Side-chain replacements in a minibinder against a Varibaculum HK97 gp10 family phage protein

An exposed strand edge offers backbone hydrogen bonds, but a partner must also suit the side chains around it. On the HK97 gp10 family phage protein from Varibaculum, such an edge lies between largely nonpolar helix faces and a stretch rich in arginine and lysine, so the 91-residue minibinder studied here faced both greasy and charged surfaces. Every structure and binding outcome described here was computed, and none was measured.

Target sequence: MSKAVNVEVEINEDFFNRIGHDQAISQLTHSIAEAAAIEARATAPYDTGDYQRSIHTRKVKSKRRTMWQVVADDWKAAILEAKTGNLRKAVNRAKKY

Starting binder sequence: QEPYRVYLQIASDKDGEIRHRVVILPRRRRSARARVELARRPPPVEFLGPDQIRIGGYVLTVPGARNLTEEDIEMLYDILEAEAEEEDEDD

Modelled complex:
Amino acid sequence: MSKAVNVEVEINEDFFNRIGHDQAISQLTHSIAEAAAIEARATAPYDTGDYQRSIHTRKVKSKRRTMWQVVADDWKAAILEAKTGNLRKAVNRAKKY
Amino acid sequence: QEPYRVYLQIASDKDGEIRHRVVILPRRRRSARARVELARRPPPVEFLGPDQIRIGGYVLTVPGARNLTEEDIEMLYDILEAEAEEEDEDD
């Protein structure tokens, strides 16, 4: 099995490189999520402030990767998003960074 | 009307491109049964309408559901897993 040592070395190097890649991806997605949350709070119509206060970021663990969410927990959030696309527009602005 | 939670999911795809998806999820307490169905992999995906799908007992509103890719569906599974975990953490 002339490839056994090479396969083991490749797995170890790939694992090490993957850890660094995953950390960078998590930092980038987190940065985009935070920027999108700031934008969404700023551009949403102000009423009582409940919608703005309900917007937060959340780290999501999955078997595949670490991801980030912007979550809007106000009762108006679904209606507002359907009518205006506030979160969708905010992330599009945030992703340019 | 029922309370909803709106997610903006941000993740990389397999090519390294940052993708996002808006999902509107009802916050009904059917999570114990839905969690069991979700834990069975892969749960079935049913298209209920132009922007509505069912995954493992969850009914989601996803704009443009007919155009979902496999990567988009994997991101939807991740959202549902996070929802199930949060319900356990609300103790």
């Amino acid at each position: 099995m002339s490839k056994a040592v090479n396969v083991e070395v490749e797995i170890n190097e790939d694992f090490f490189n993957r850890i660094g890649h995953d950390q960078a991806i998590s930092q980038l997605t987190h940065s985009i999520a935070e920027a999108a949350a700031i934008e969404a709070r700023a551009t949403a119509p102000y009423d009582t402030g409940d919608y703005q206060r309900s917007i937060h970021t959340r780290k999501v663990k999955s078997k595949r990767r670490t991801m980030w969410q912007v979550v809007a927990d106000d009762w108006k959030a679904a209606i507002l998003e359907a009518k205006t696309g506030n979160l969708r527009k905010a992330v599009n602005r945030a992703k340019k960074y | 009307q029922e309370p909803y939670r709106v997610y903006l999911q941000i993740a990389s795809d397999k090519d390294g491109e940052i993708r996002h998806r808006v999902v509107i999820l009802p916050r009904r307490r059917r999570s114990a049964r839905a969690r069991v169905e979700l834990a069975r992999r892969p749960p079935p995906v049913e298209f209920l309408g132009p922007d509505q799908i069912r995954i493992g007992g969850y009914v989601l509103t996803v704009p443009g559901a007919r155009n979902l890719t496999e990567e988009d569906i994997e991101m939807l599974y991740d959202i549902l897993e996070a929802e199930a975990e949060e319900e356990d953490e609300d103790d």

In the starting model, the binder's first strand paired with the target, joining the backbones of Val6, Leu8 and Ile10 to those of target Ala72, Val70 and Trp68. Its second strand lay against the target's helices, and its second helix ran past target Arg58 to Met67. Each design was made from the best design so far and compared with it.

The first design combined L8F, I10V and R27S, and gave a large predicted loss. Binder Leu8 had rested against target Val70 and Val91, and Ile10 among target Thr29, Ile32, Ala33 and Val91, while the binder's loop residue Arg27 only grazed target Asp73. The variant could not be placed reliably. A bulkier ring and a shorter branch may have spoiled the strand's fit, but no single replacement could be blamed.

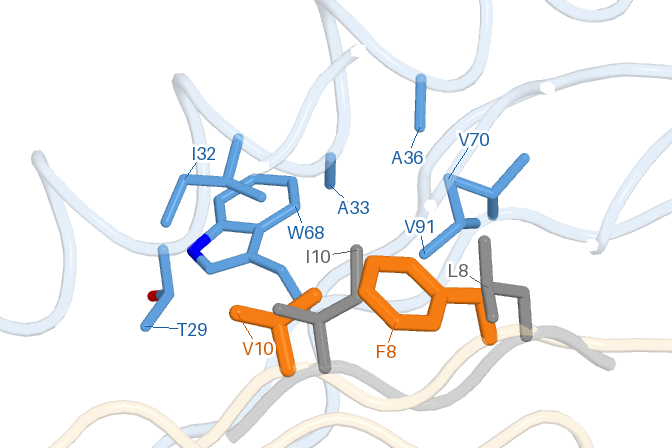
L8F and I10V near target Thr29, Ile32, Val70 and Val91, with old side chains gray, new ones orange and target residues blue. Each close-up shows one of several predicted models, with close polar atoms joined by dashes; the description keeps to bonds found in a majority of the models.

Together, I10V, S12R and H20L came out behind in the prediction. Binder Val10 kept its backbone bond to target Trp68 but no longer reached target Val91. Arg12 still met target Ile25 but lacked the serine's backbone hydrogen bond to target Arg65. On the second strand, Leu20 stayed against target Val91 without the histidine's hydrogen bond to target Lys95. Any of these losses could have contributed.

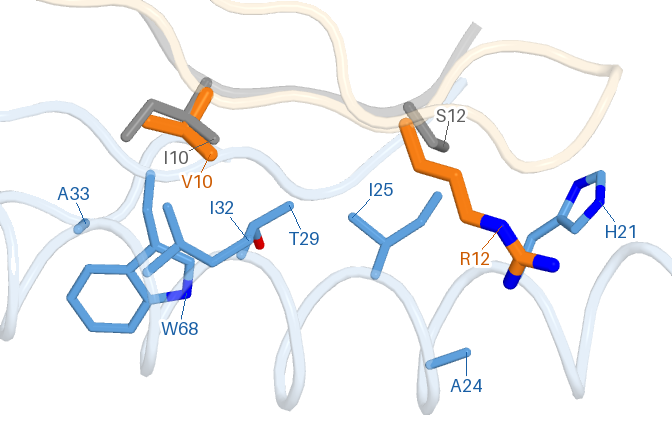
I10V and S12R with target Ile25, Thr29, Ile32, Ala33 and Trp68.

R5V left the prediction essentially unchanged and was not kept. On the binder's first strand, Arg5 had leaned on target Val71 and formed a salt bridge with target Asp73, while sitting near the like charge of target Arg58. Valine hardly reached the target. Removing an attraction and a repulsion together may have evened out.

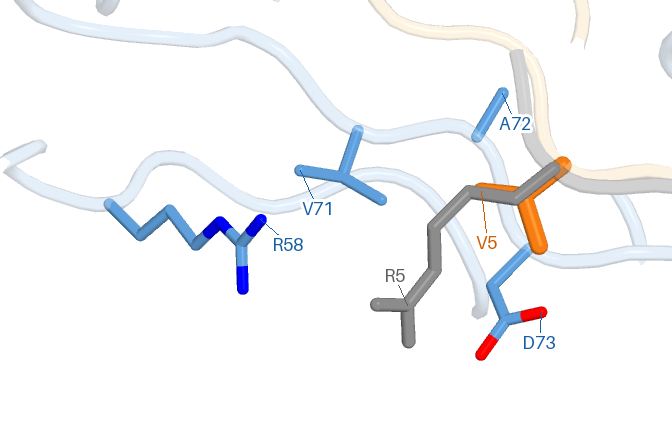
R5V beside target Arg58, Val71, Ala72 and Asp73.

With D78Y, the modelled interface deteriorated sharply. Asp78, on the binder's second helix, had sat against target Ser62 and Met67, beside the target's basic loop of Lys63, Arg64 and Arg65. No dependable complex emerged with tyrosine, which could reflect either its large ring or the missing negative charge.

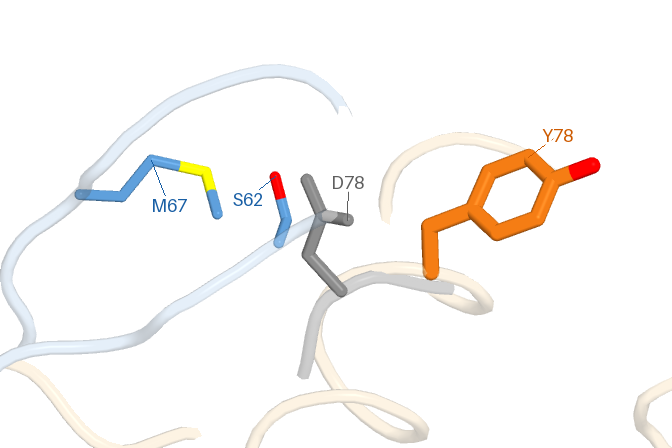
D78Y overlaid on the earlier design's pose, with target Ser62 and Met67.

D78I was computed to be strongly unfavorable. Again the model found no convincing arrangement of the two chains. Isoleucine is smaller than tyrosine and might have suited target Met67, so the shared result suggested that the aspartate's charge or compact shape mattered more than nonpolar surface.

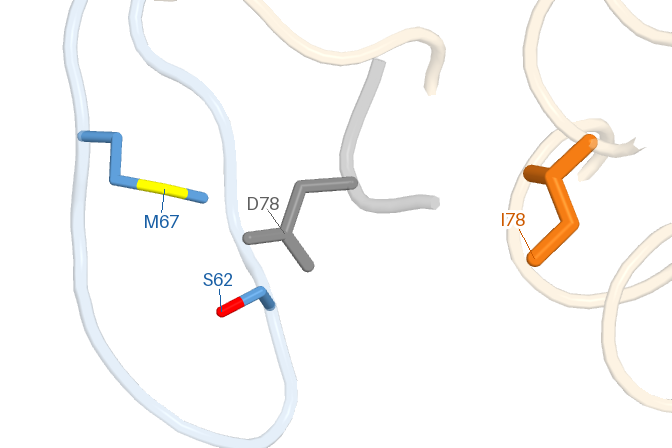
D78I superposed on the earlier design's pose, near target Ser62 and Met67.

The replacement E74D made the design less likely to bind, by the model. Glu74, on the binder's second helix, had formed a salt bridge with target Arg64, whereas aspartate made a backbone hydrogen bond to that residue instead. The charge was the same, so the likely cost was the reach lost with one methylene group.

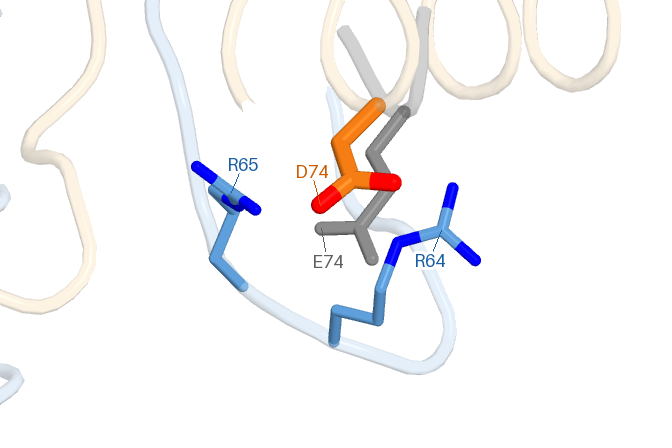
E74D with target Arg64 and Arg65.

A design carrying Q1K, R27M and D78Q fell far behind in the prediction. Its position on the target was too uncertain to read contacts from. The binder's loop residues Gln1 and Arg27 had only brushed target Trp75 and Asp73, respectively. A neutral amide in place of Asp78 was the likeliest cause, given the single replacements there, although this design did not isolate it.

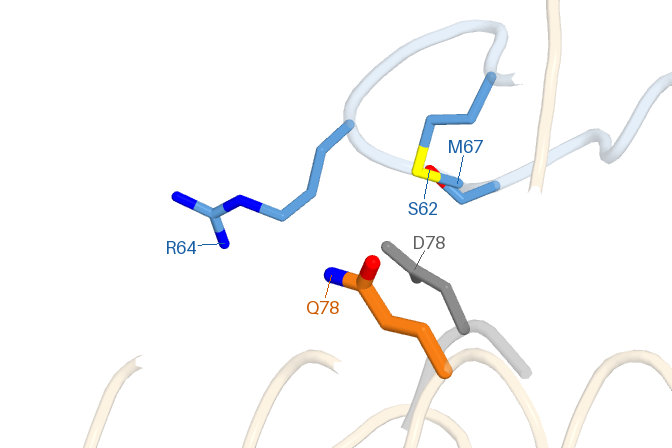
D78Q laid over the earlier design's pose, with target Ser62, Arg64 and Met67.

V6E produced a predicted loss. On the binder's first strand, Val6 had nestled among target Ala77, Ala78, Glu81 and Leu87. Glutamate preserved the backbone bond to target Ala72, but lost the Ala78 contact and brought its charge close to target Glu81. Repulsion in a mostly nonpolar niche probably outweighed gains elsewhere, including a salt bridge from the binder's own Glu81 to target Lys63.

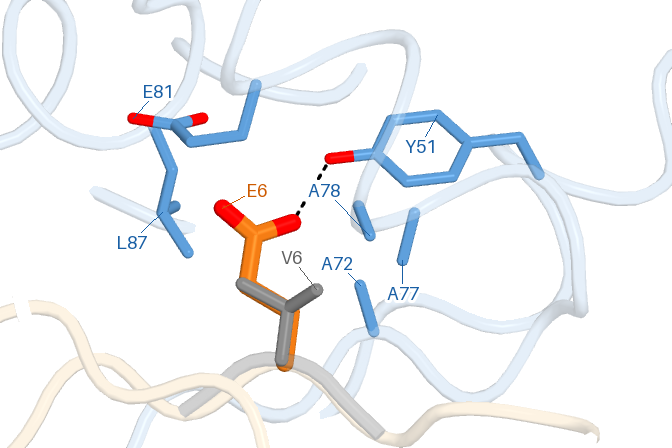
V6E among target Ala72, Ala77, Ala78, Glu81 and Leu87.

The combination of Y7M, S12L and H20A came out ahead in the prediction and displaced the starting sequence as the best design so far. Binder Met7 touched target Gln69 but lacked the tyrosine's contact with target Val71. Leu12 lay against target Leu28, whereas serine had met target Ile25 and Arg65. Ala20 retained target Val91 and gave up the hydrogen bond to target Lys95, and binder Leu8 now also reached target Leu87. Better nonpolar packing may have paid for the lost hydrogen bonds, but the credit belonged to the three replacements jointly.

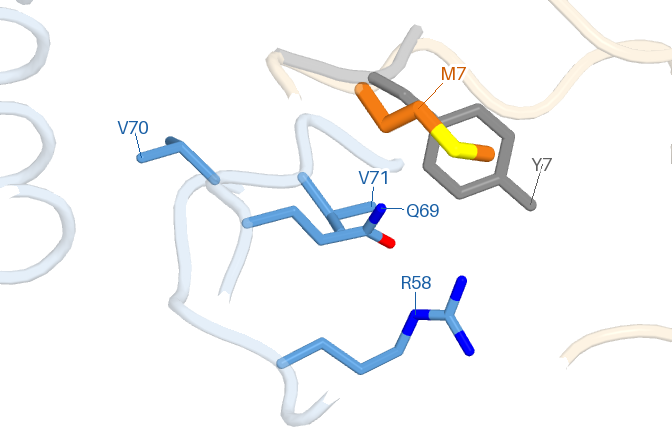
Y7M beside target Arg58, Gln69, Val70 and Val71.

On that new background, E83R brought a large predicted loss. Glu83, on the binder's second helix, had been paired with target Arg58 in a salt bridge. With arginine there, the model could not settle on a bound structure, plausibly because an attraction had become a repulsion.

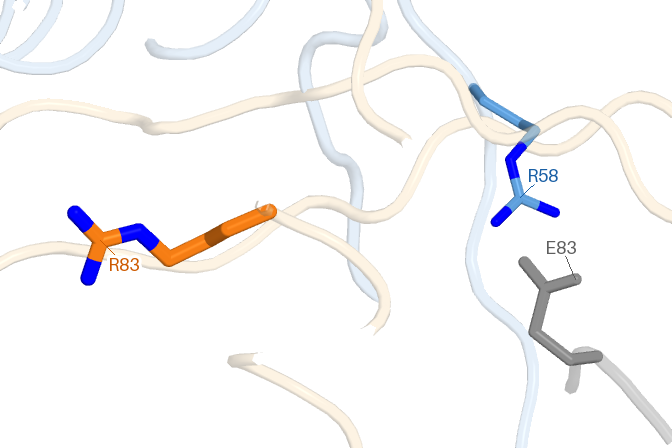
E83R overlaid on the earlier design's pose, with target Arg58.

E2P was computed to be favorable and was carried forward. In the binder's N-terminal loop, Glu2 had rested on target Asp74 and Trp75 and hydrogen-bonded to the tryptophan's backbone. Proline lost that bond but kept the packing and extended it to target Asp73. Removing a negative charge beside two aspartates may have helped, as may the stiffness of the proline ring.

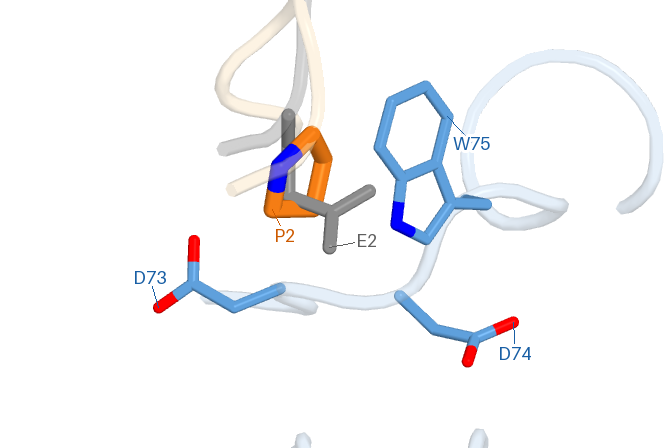
E2P with target Asp73, Asp74 and Trp75.

A11S came out about level with the best design so far, and alanine stayed. Ala11, on the binder's first strand, had only glancing contact with target Thr29, Arg65 and Met67. Serine likewise skimmed Thr29 and Met67, its hydroxyl apparently finding no partner on the target.

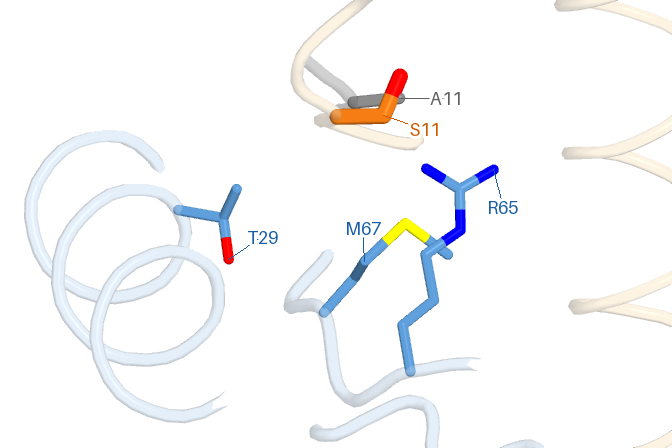
A11S near target Thr29, Arg65 and Met67.

With I10L, D78K and E86R together, the design was much less likely to bind, by the model. No trustworthy placement remained. In the best design so far, binder Asp78 hydrogen-bonded to target Ser62 and formed salt bridges with target Arg64 and Arg65, while binder Glu86 paired with target Arg58. Reversing both charges probably set the helix against this basic surface. Leucine also changed the branching of the side chain between target Ile32 and Val91, an effect that could not be separated.

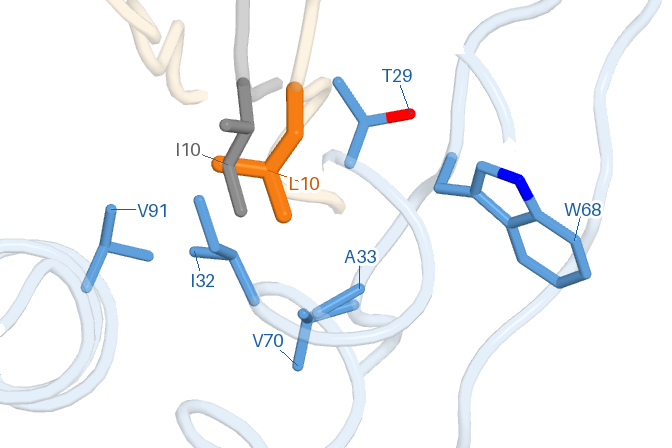
I10L among target Thr29, Ile32, Ala33, Trp68 and Val91.

R41D was computed to be roughly neutral and was not retained. Neither arginine nor aspartate at this binder loop position held a lasting contact with the target. Some contacts shifted around binder Gln9 and Val22, but a charge reversal outside the interface seemed to matter little.

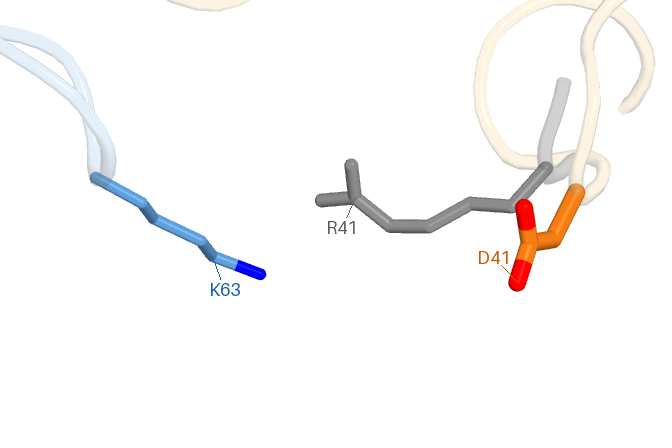
R41D shown with target Lys63.

The modelled interface deteriorated with A20L. On the binder's second strand, alanine had touched target Val91, and leucine reached target Lys95 as well. Further packing appeared along the first strand, while binder Asp78 lost its hydrogen bond to target Ser62. The larger residue may have shifted the binder's seating, though the contacts did not clearly explain the loss.

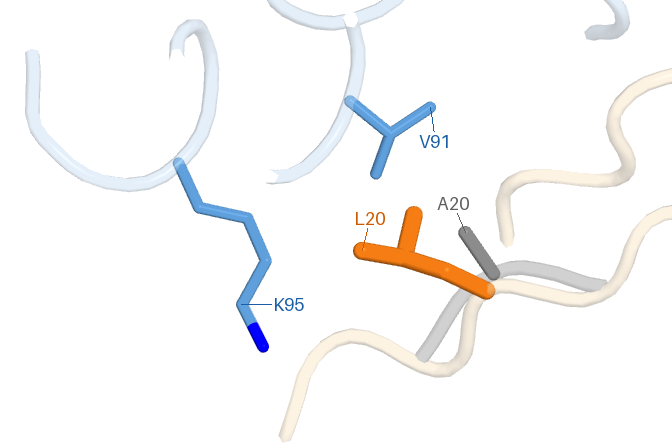
A20L beside target Val91 and Lys95.

L8E was computed to be unfavorable. Binder Leu8, midway along the paired strand, had sat among target Val70, Leu87 and Val91. Glutamate kept the backbone pairing and hydrogen-bonded to the backbone of target Arg88, but of those nonpolar neighbors it packed only against Val91, and it approached the like charge of target Glu81. Binder Ala20 and Ile24 also lost packing. The new bond seemed poor compensation for putting a carboxylate in a hydrophobic patch.

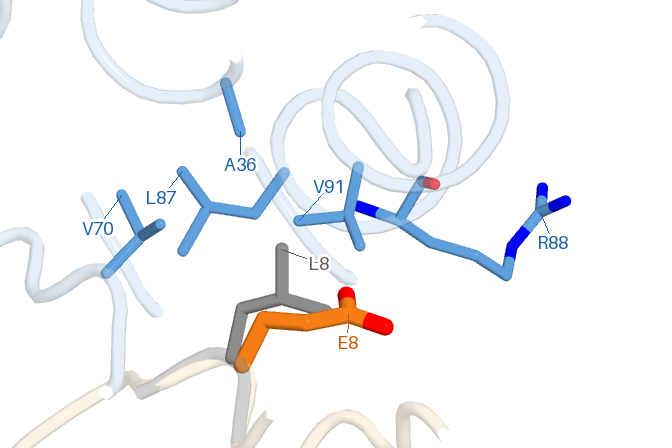
L8E among target Val70, Leu87, Arg88 and Val91.

I79M gave a predicted gain and was kept. On the binder's second helix, Ile79 had only grazed target Val60 and Gln69, and methionine added an equally light touch on target Met67. Elsewhere, binder Met7, Gln9 and Met75 gained packing against target Val71, Met67 and Arg65, respectively, while binder Pro2 and Arg5 lost some packing and Gln9 lost a hydrogen bond to the backbone of target Trp68. The flexible, unbranched side chain may have let its neighbors settle, since its own contacts explained little.

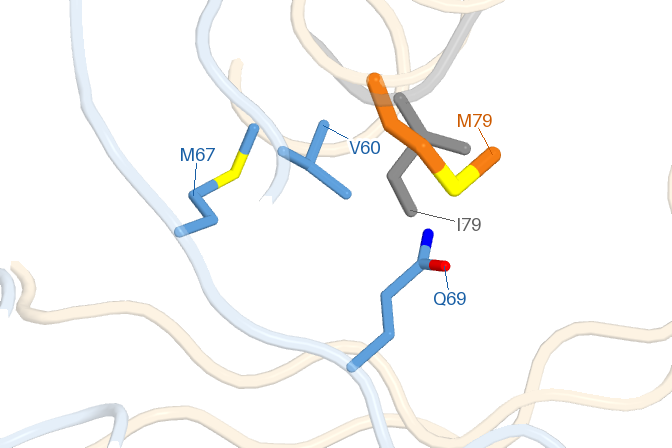
I79M near target Val60, Met67 and Gln69.

The best design overall carried E2P, Y7M, S12L, H20A and I79M. It came out far ahead of the start in the prediction, with a confidently modelled interface.

Final binder sequence: QPPYRVMLQIALDKDGEIRARVVILPRRRRSARARVELARRPPPVEFLGPDQIRIGGYVLTVPGARNLTEEDIEMLYDMLEAEAEEEDEDD

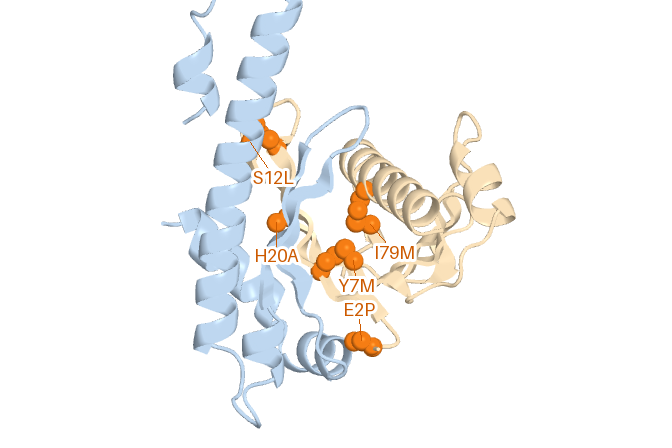
The whole final complex, with the target pale blue, the binder pale orange and side chains that differ from the start as orange spheres.

The predictions favored a binder whose Val6, Leu8 and Ile10 paired with the target's strand edge and presented aliphatic side chains to its helices. Glutamate was unfavorable at positions 6 and 8, both near target Glu81. Designs with phenylalanine at 8, or valine or leucine at 10, also fell behind, though always with other replacements present. Around this core, the model preferred proline to glutamate at binder position 2, alanine to leucine at 20, and methionine to isoleucine at 79. Met7 and Leu12 were supported only as part of a group, and the replacements tried at 5, 11 and 41 made little difference.

On the binder's second helix, the predictions favored acids facing the target's arginines: Asp78 beside target Arg64 and Arg65, Glu83 beside target Arg58, and the longer glutamate at 74. Binder Glu86 also paired with Arg58 but was never replaced alone. By the model, the things to avoid were removing the charge at 78, reversing it at 83, and putting an acid on the nonpolar face of the paired strand.